Q: The target is a TOBE domain-containing protein from Flammeovirga, possibly just one domain of it: MNKFKGHITEILGDESILLIKVKINSETLSTLTISSTSSPLSIGQEIQIVFKETEVFMGNELLTDQISIQNQLHGTITKIAWGTVLCRVLLETNIGSISSVITTQSAQRLQLQVGGNAVAFIKTNEIILE

The starting minibinder is: EEYRRVELFKSDDFFFYLSKDGNYLRVERVDGEVLYRINLKNYDPEERRFILKLLLRQLKEHYGRVRII

Modelled complex:
């Protein structure tokens, strides 16, 4: 699990379905959430965002303007753990170290290497507020 | 408002209630606490399915075990 602390800067949407903006260091991440009757959200609220390592897509800068995935975090690859089928990639970003799990074939096709630059992509519906 | 109990997900921890017109979903913990009141009126069937997947994820992460039926 990837977990990072920040604060809410914007709450958009209708009474039930919200797009929440969370600032973490110099970055702003967006998450889709359902408004909770028991745990209302407020601008300025300290909050943790959580997302699964298997939901972190890896790409490059050229993809950033060509894909609808809203959360995009630039960074430098610090570690690659090569498995037979699965590959874990650590990316150092402005919010901290992000862990991504992709297929080994995808990591090879992308020619990922330690020290290389990459962009992590996370869909808004794959981020949870805690 | 008239609601009927529905089984959206198999769970021992939550009850799901749908309004008579199908446009409002209420989620309660079994102790009676209302966790969500969701207005679905302006969402089509595919959007509603996406919203239910998001609800399932929030229930699993915050409140207890929920199994997909």
């Amino acid at each position: 699990m990837n977990k990072f602390k920040g604060h809410i800067t914007e709450i958009l949407g209708d009474e039930s379905i919200l797009l929440i903006k969370v600032k973490i260091n110099s970055e702003t991440l967006s998450t889709l959430t359902i408004s909770s009757t028991s745990s209302p959200l407020s601008i300025g609220q300290e909050i943790q965002i959580v997302f699964k390592e298997t939901e972190v897509f890896m790409g490059n800068e050229l993809l950033t303007d060509q894909i609808s995935i809203q959360n995009q975090l630039h960074g430098t690859i610090t570690k690659i753990a090569w498995g037979t089928v699965l590959c874990r990639v650590l990316l150092e970003t402005n919010i901290g170290s992000i862990s991504s799990v992709i297929t080994t074939q995808s990591a090879q096709r992308l020619q990922l290497q330690v020290g290389g630059n990459a962009v992590a992509f996370i869909k808004t519906n794959e981020i949870i507020l805690e | 408002e008239e609601y009927r109990r529905v089984e959206l997900f198999k769970s021992d921890d939550f009850f799901f209630y749908l309004s008579k017109d199908g446009n409002y979903l209420r989620v309660e913990r079994v102790d009676g606490e209302v966790l969500y009141r969701i207005n679905l009126k302006n969402y089509d069937p595919e959007e509603r399915r996406f919203i239910l997947k998001l609800l399932l994820r929030q229930l699993k992460e915050h409140y207890g075990r929920v199994r997909i039926i």

Where do they meet?

A: The binder's fourth strand runs along target I34 to T37, its helix lies across target L32 to I34 and N125 to E130, and binder N39 and Y43 reach target D14 to I17. All structures and binding effects here are computed, not measured.

Q: The first design changes the binder's I to F at position 38 and R to M at position 57. Strand residue I38 touches target I34; helix residue R57 touches target I128 and salt-bridges E126. How does it compare with the start?

A: It is predicted to fall far short, with no reliable bound arrangement. Crowding by the ring or loss of the salt bridge could be responsible.

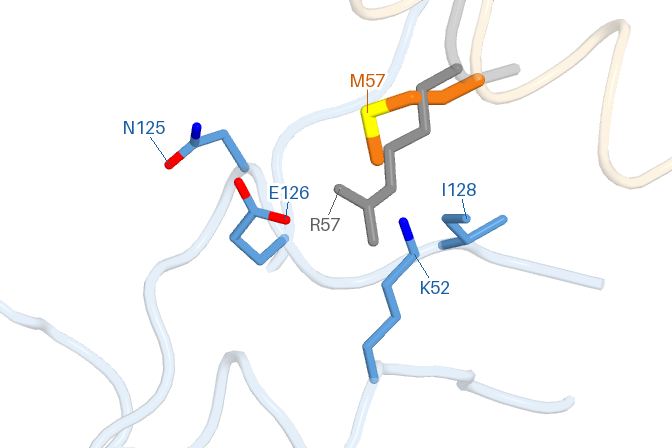
R to M at position 57 near target E126 and I128, with the old side chain gray, the new orange and target residues blue. Dashes in these pictures mark polar contacts in a single prediction; the text counts only contacts that most of the models share.

Q: Can I order R to K at position 57 and E to H at position 61 without losing binding? Helix residue E61 touches target I128, close to E130.

A: Yes, predicted binding improves, making this the best design so far. K57 keeps the salt bridge, while H61 meets target V50, I128 and E130, hydrogen-bonding to the last. Relieving repulsion between two acids probably helps.

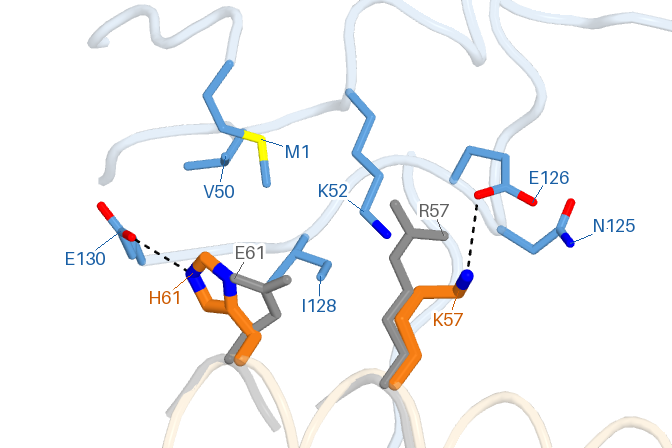
R to K at position 57 and E to H at position 61, near target V50, E126, I128 and E130.

Q: How does E to R at position 33 with Q to K at position 58 rank against that? Loop residue E33 grazes target S38; helix residue Q58 hydrogen-bonds to target T33 and the I34 backbone.

A: The best design so far is predicted to bind far more strongly. R33 has no lasting contact, and K58 keeps only target T33. Lysine probably cannot replace an amide that both donates and accepts hydrogen bonds.

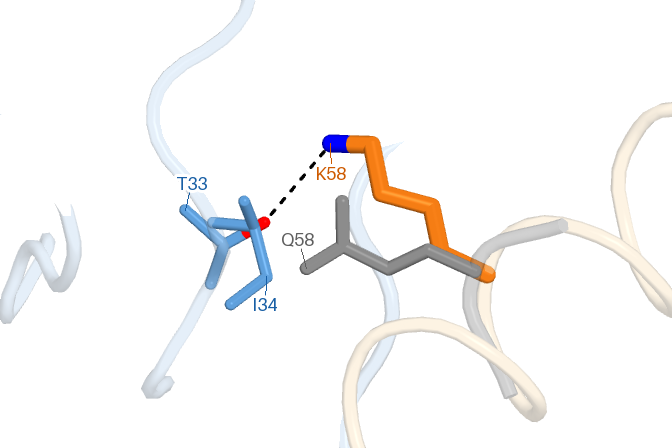
Q to K at position 58, beside target T33 and I34.

Q: What is the expected effect of L to A at position 54 and H to A at position 61? Helix residue L54 covers target L32, T33 and I34; H61 bonds to target E130.

A: Binding is expected to diminish sharply, and no convincing complex emerges. Trimming both side chains probably removes too much of the helix's contact surface.

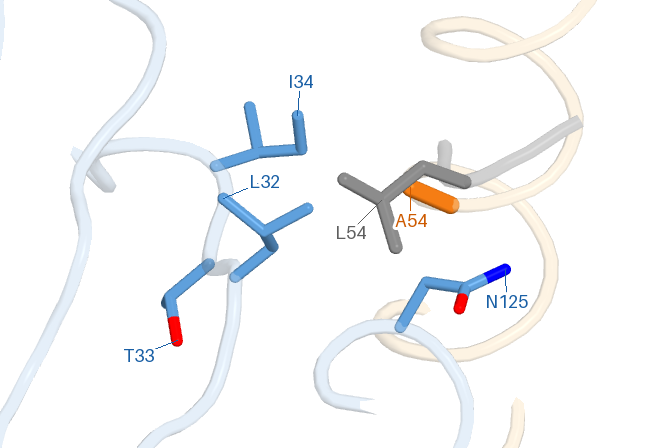
L to A at position 54, facing target L32, T33 and I34.

Q: Does E to N at position 33 with Q to N at position 58 compromise recognition? The originals skim target S38 and bond to target T33 and I34, respectively.

A: Yes, predicted recognition suffers. N33 makes no steady contact, and N58 only brushes target T33 and I128. The shorter amide seems unable to reach its hydrogen-bond partners.

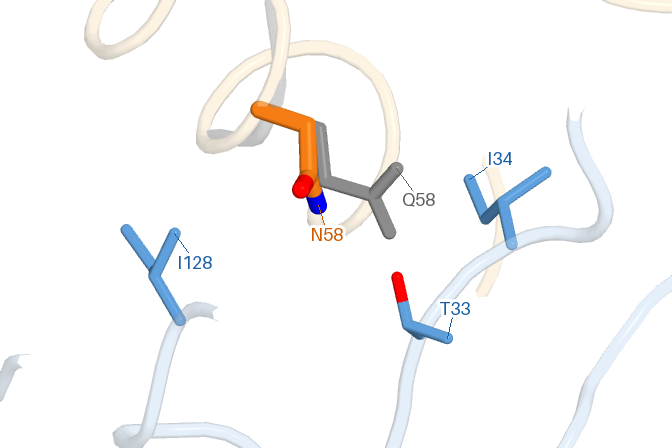
Q to N at position 58, near target T33, I34 and I128.

Q: How does Y to L at position 36 with F to I at position 50 compare? Strand residue Y36 lies on target I34 to S36, and helix residue F50 on target L32 and N125.

A: Its predicted binding is far poorer, with no trustworthy placement on the target. Smaller aliphatic side chains may not cover what the rings do, though either change could be responsible.

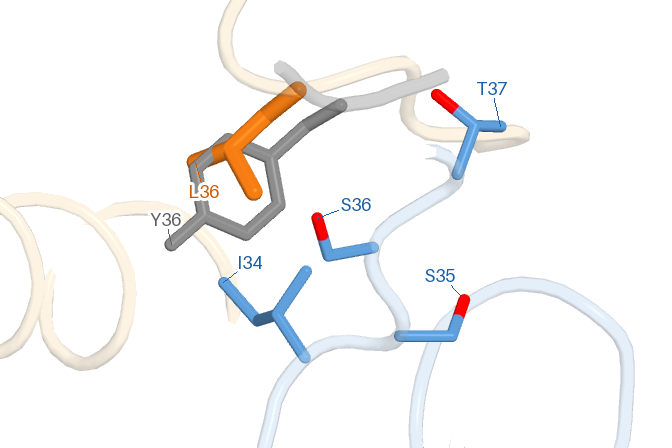
Y to L at position 36, along target I34 to T37.

Q: Can I safely order V to L at position 30 and R to N at position 37? Loop residue V30 has no stable target contact; strand residue R37 rests against target T37.

A: Yes, binding is expected to hold steady, though neither change is kept. L30 stays unengaged and N37 grazes target S16 and T37, suggesting the arginine contributes little.

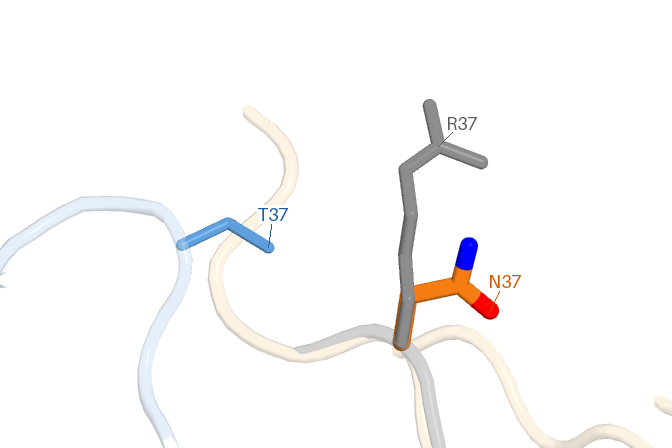
R to N at position 37, beside target T37.

Q: Rank R to I at position 37 with Y to P at position 43 against the best design so far. R37 touches target T37; loop residue Y43 hydrogen-bonds to target D14 and touches I17.

A: The variant is predicted to be weaker. I37 makes a backbone hydrogen bond to target T37, but binder V34 and L35 each lose one, and P43 loses both tyrosine contacts. Proline may also distort the loop.

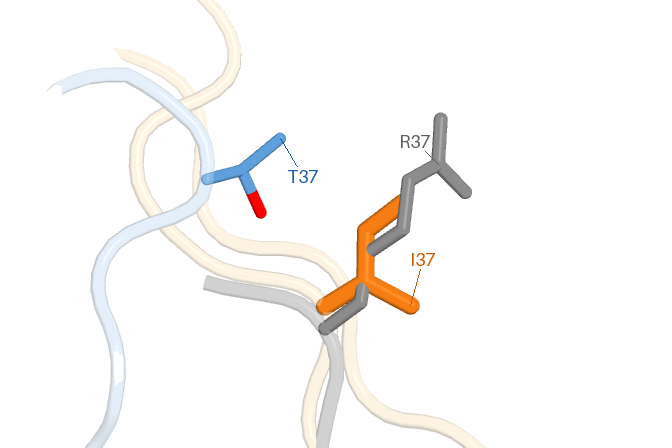
R to I at position 37, beside target T37.

Q: What should I expect from E to Q at position 33 and Y to F at position 63? E33 brushes target S38, and helix residue Y63 hydrogen-bonds to it.

A: Binding is expected to diminish. Q33 still brushes target S38, while F63 loses contact, so the missing hydroxyl is a plausible cause.

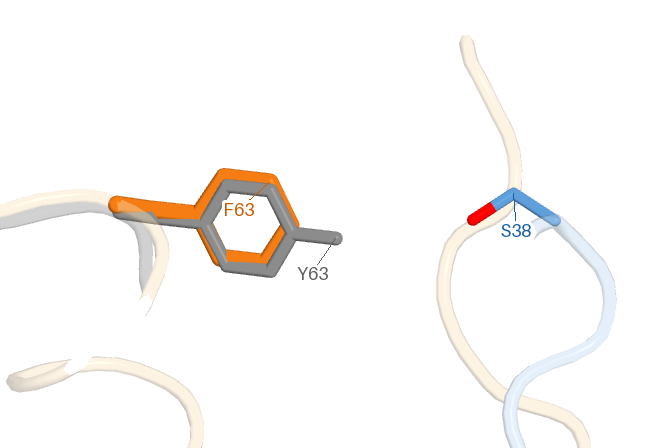
Y to F at position 63, near target S38.

Q: Does N to R at position 39 with F to K at position 50 compromise recognition? Strand residue N39 hydrogen-bonds to target E15 and, through its backbone, S16; F50 covers target L32 and N125.

A: Yes, modelled recognition declines. R39 gains a salt bridge with target E15, but K50 disengages. Losing the ring's packing probably outweighs the new charge pair.

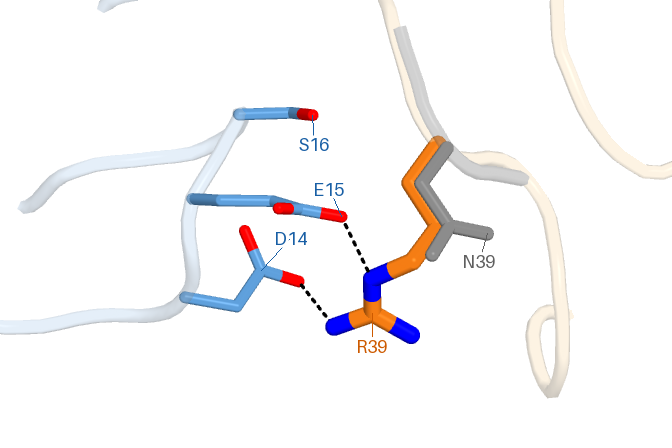
N to R at position 39, near target D14, E15 and S16.

Q: How does R to T at position 37 with Q to T at position 58 compare? R37 leans on target T37, and Q58 bonds to target T33 and I34.

A: It falls far short in predicted affinity. Binder T37 makes a backbone bond to target T37, while V34 and L35 each lose one. T58 has no steady contact, probably because it is too short.

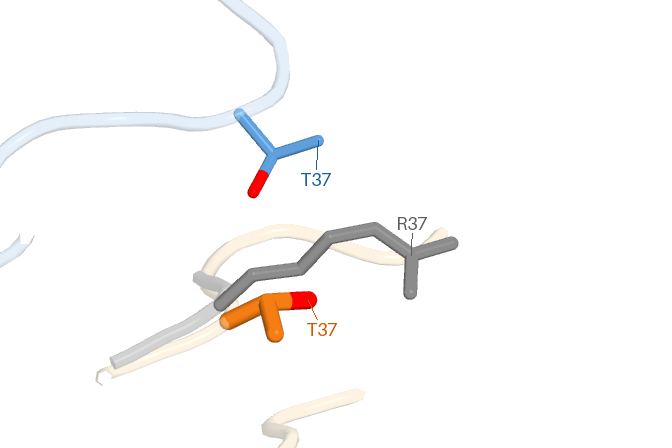
R to T at position 37, beside target T37.

Q: Can I order L to A at position 54 and H to L at position 62 without losing binding? L54 spans target L32 to I34; helix residue H62 hydrogen-bonds to the target's L129 backbone.

A: No, predicted binding drops steeply. A54 reaches only target I34, and L62 touches target E130 without the hydrogen bond. Both losses may matter.

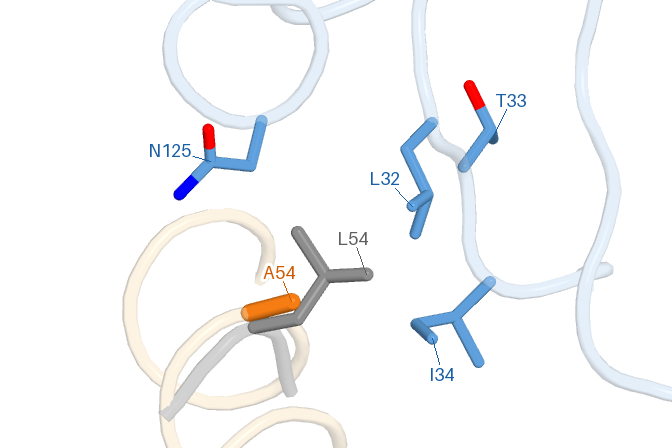
L to A at position 54, near target L32, T33, I34 and N125.

Q: Where does F to L at position 14 with I to M at position 51 rank? F14, on the second strand, has no steady target contact; helix residue I51 touches target I17.

A: It is predicted to be stronger and becomes the best design so far. L14 stays off the interface, while M51 reaches both target I17 and I34. Flexible methionine may fill the space between them, though its effect is not isolated.

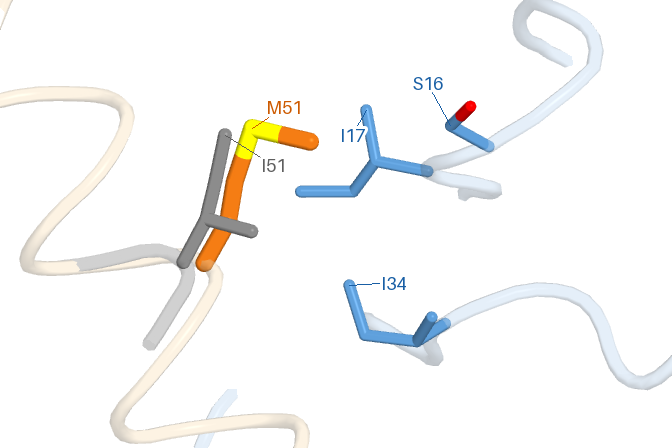
I to M at position 51, near target S16, I17 and I34.

Q: What is the expected effect of L to R at position 35 and L to I at position 54? Strand residue L35 bonds through its backbone to target S36 and T37; L54 now touches target N125 as well as L32 to I34.

A: Weaker binding is expected. R35 adds a hydrogen bond to target S38 and I54 keeps the same partners, though Q58 loses packing against target T33. The contacts explain little; beta-branched isoleucine may suit the helix less well.

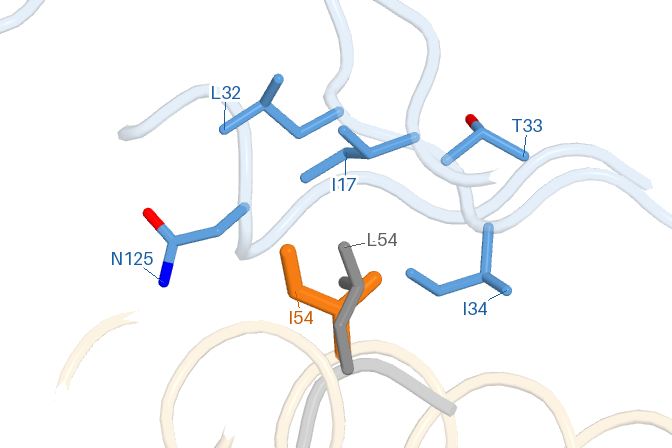
L to I at position 54, facing target L32, T33, I34 and N125.

Q: Does Q to T at position 58 with Y to F at position 63 compromise recognition? Q58 bonds to target T33 and I34, while Y63 now only grazes target S38.

A: Yes, severely in the prediction. T58 merely skims target T33, and F63 loses touch. The lost glutamine hydrogen bonds again look the likelier cause.

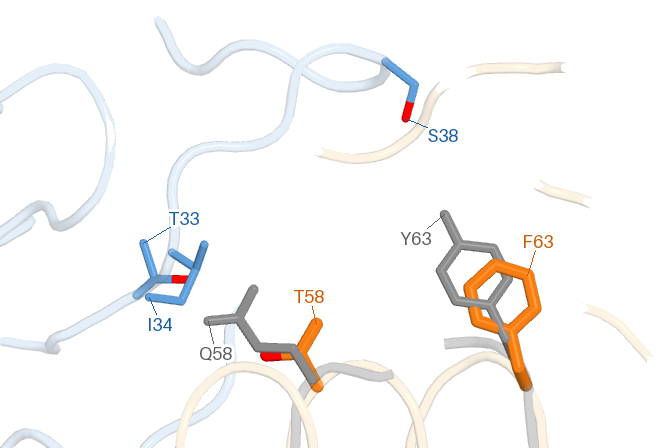
Q to T at position 58 and Y to F at position 63, near target T33, I34 and S38.

Q: How does E to R at position 1 with L to F at position 40 compare? Both are loop positions without steady target contacts.

A: It is predicted to outperform the best design so far, and replaces it. Neither new residue engages the target, so contacts do not explain the gain.

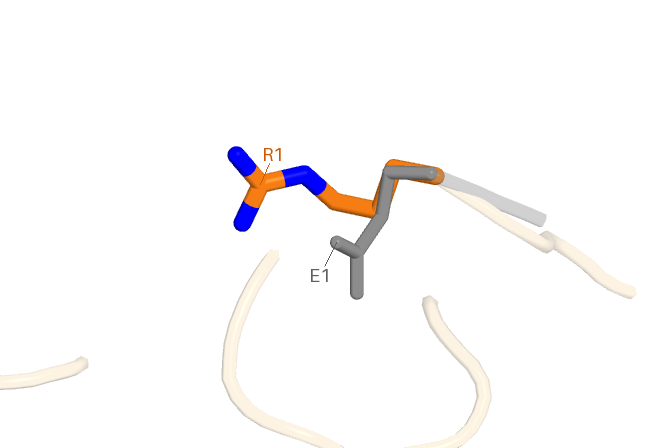
E to R at position 1, with no target residue close enough to draw.

Q: Can I safely order L to Q at position 35 and M to V at position 51? The L35 backbone bonds to target S36 and T37; M51 bridges target I17 and I34.

A: No, binding is predicted to drop. Q35 adds a hydrogen bond to target S38, but R37 loses its backbone bond to target T37, and V51 reaches only target I17. Valine is probably too short to bridge.

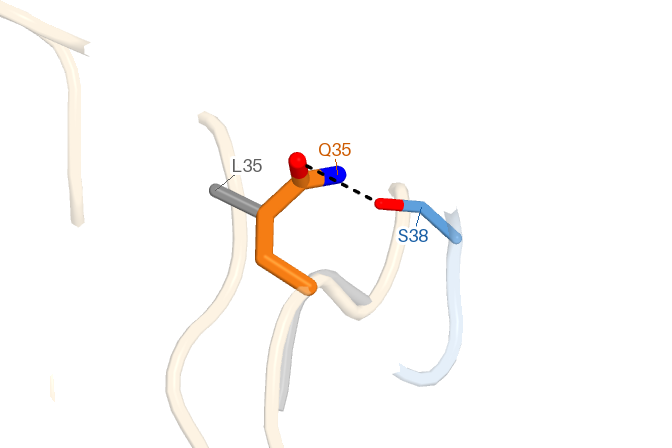
L to Q at position 35, near target S38.

Q: Rank Y to H at position 43 with F to D at position 50 against the best design so far. Y43 bonds to target D14; F50 rests on target L32 and N125.

A: The variant has weaker predicted binding. H43 keeps the bond, but D50 makes no lasting contact. A charged group probably suits the surface around target L32 poorly.

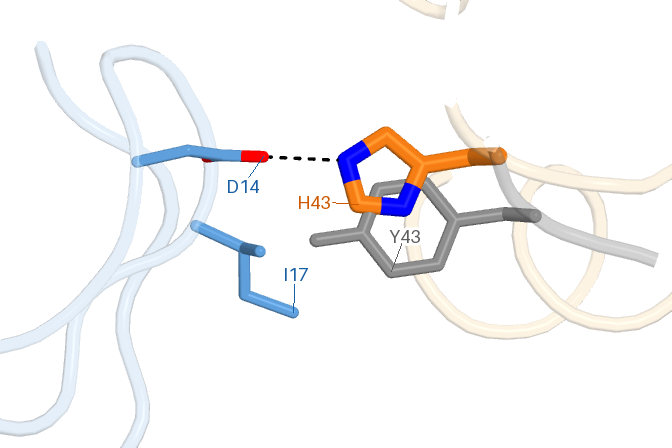
Y to H at position 43, near target D14 and I17.

Q: Which design is best overall?

A: It carries E to R at position 1, F to L at position 14, L to F at position 40, I to M at position 51, R to K at position 57 and E to H at position 61. Its interface is confidently modelled, and its predicted binding is far better than the start's.

Its sequence is: REYRRVELFKSDDLFFYLSKDGNYLRVERVDGEVLYRINFKNYDPEERRFMLKLLLKQLKHHYGRVRII

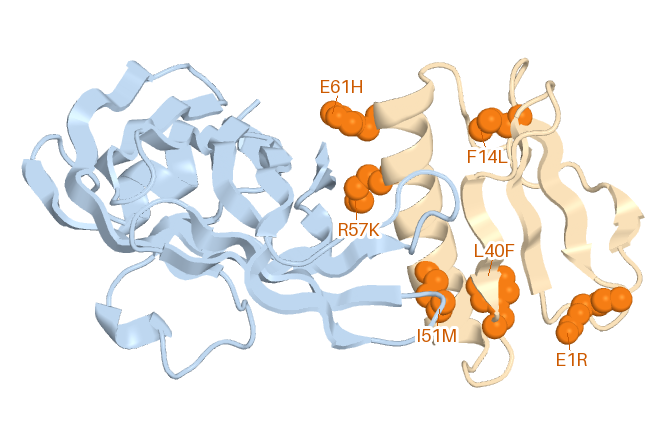
The final complex, with the target pale blue, the binder pale orange and side chains that differ from the start as orange spheres.

Q: What does this target want from a binder?

A: The predictions favor a strand whose backbone pairs with target S36 and T37, plus hydrophobic cover for target I17, L32 and I34. On the binder, that means rings at 36 and 50, isoleucine at 38, methionine at 51 and leucine at 54.

Around that core they favor glutamine at 58 for target T33 and I34, a positive charge at 57 for target E126, histidines at 61 and 62 for target E130 and the L129 backbone, and hydrogen-bonding side chains at 39 and 43 for target E15 and D14.

Because the changes come in pairs, these individual preferences are inferences. The predictions argue against shortening 54, a shorter or charged residue at 58, a charge at 50, proline at 43, and an acid at 61 facing target E130.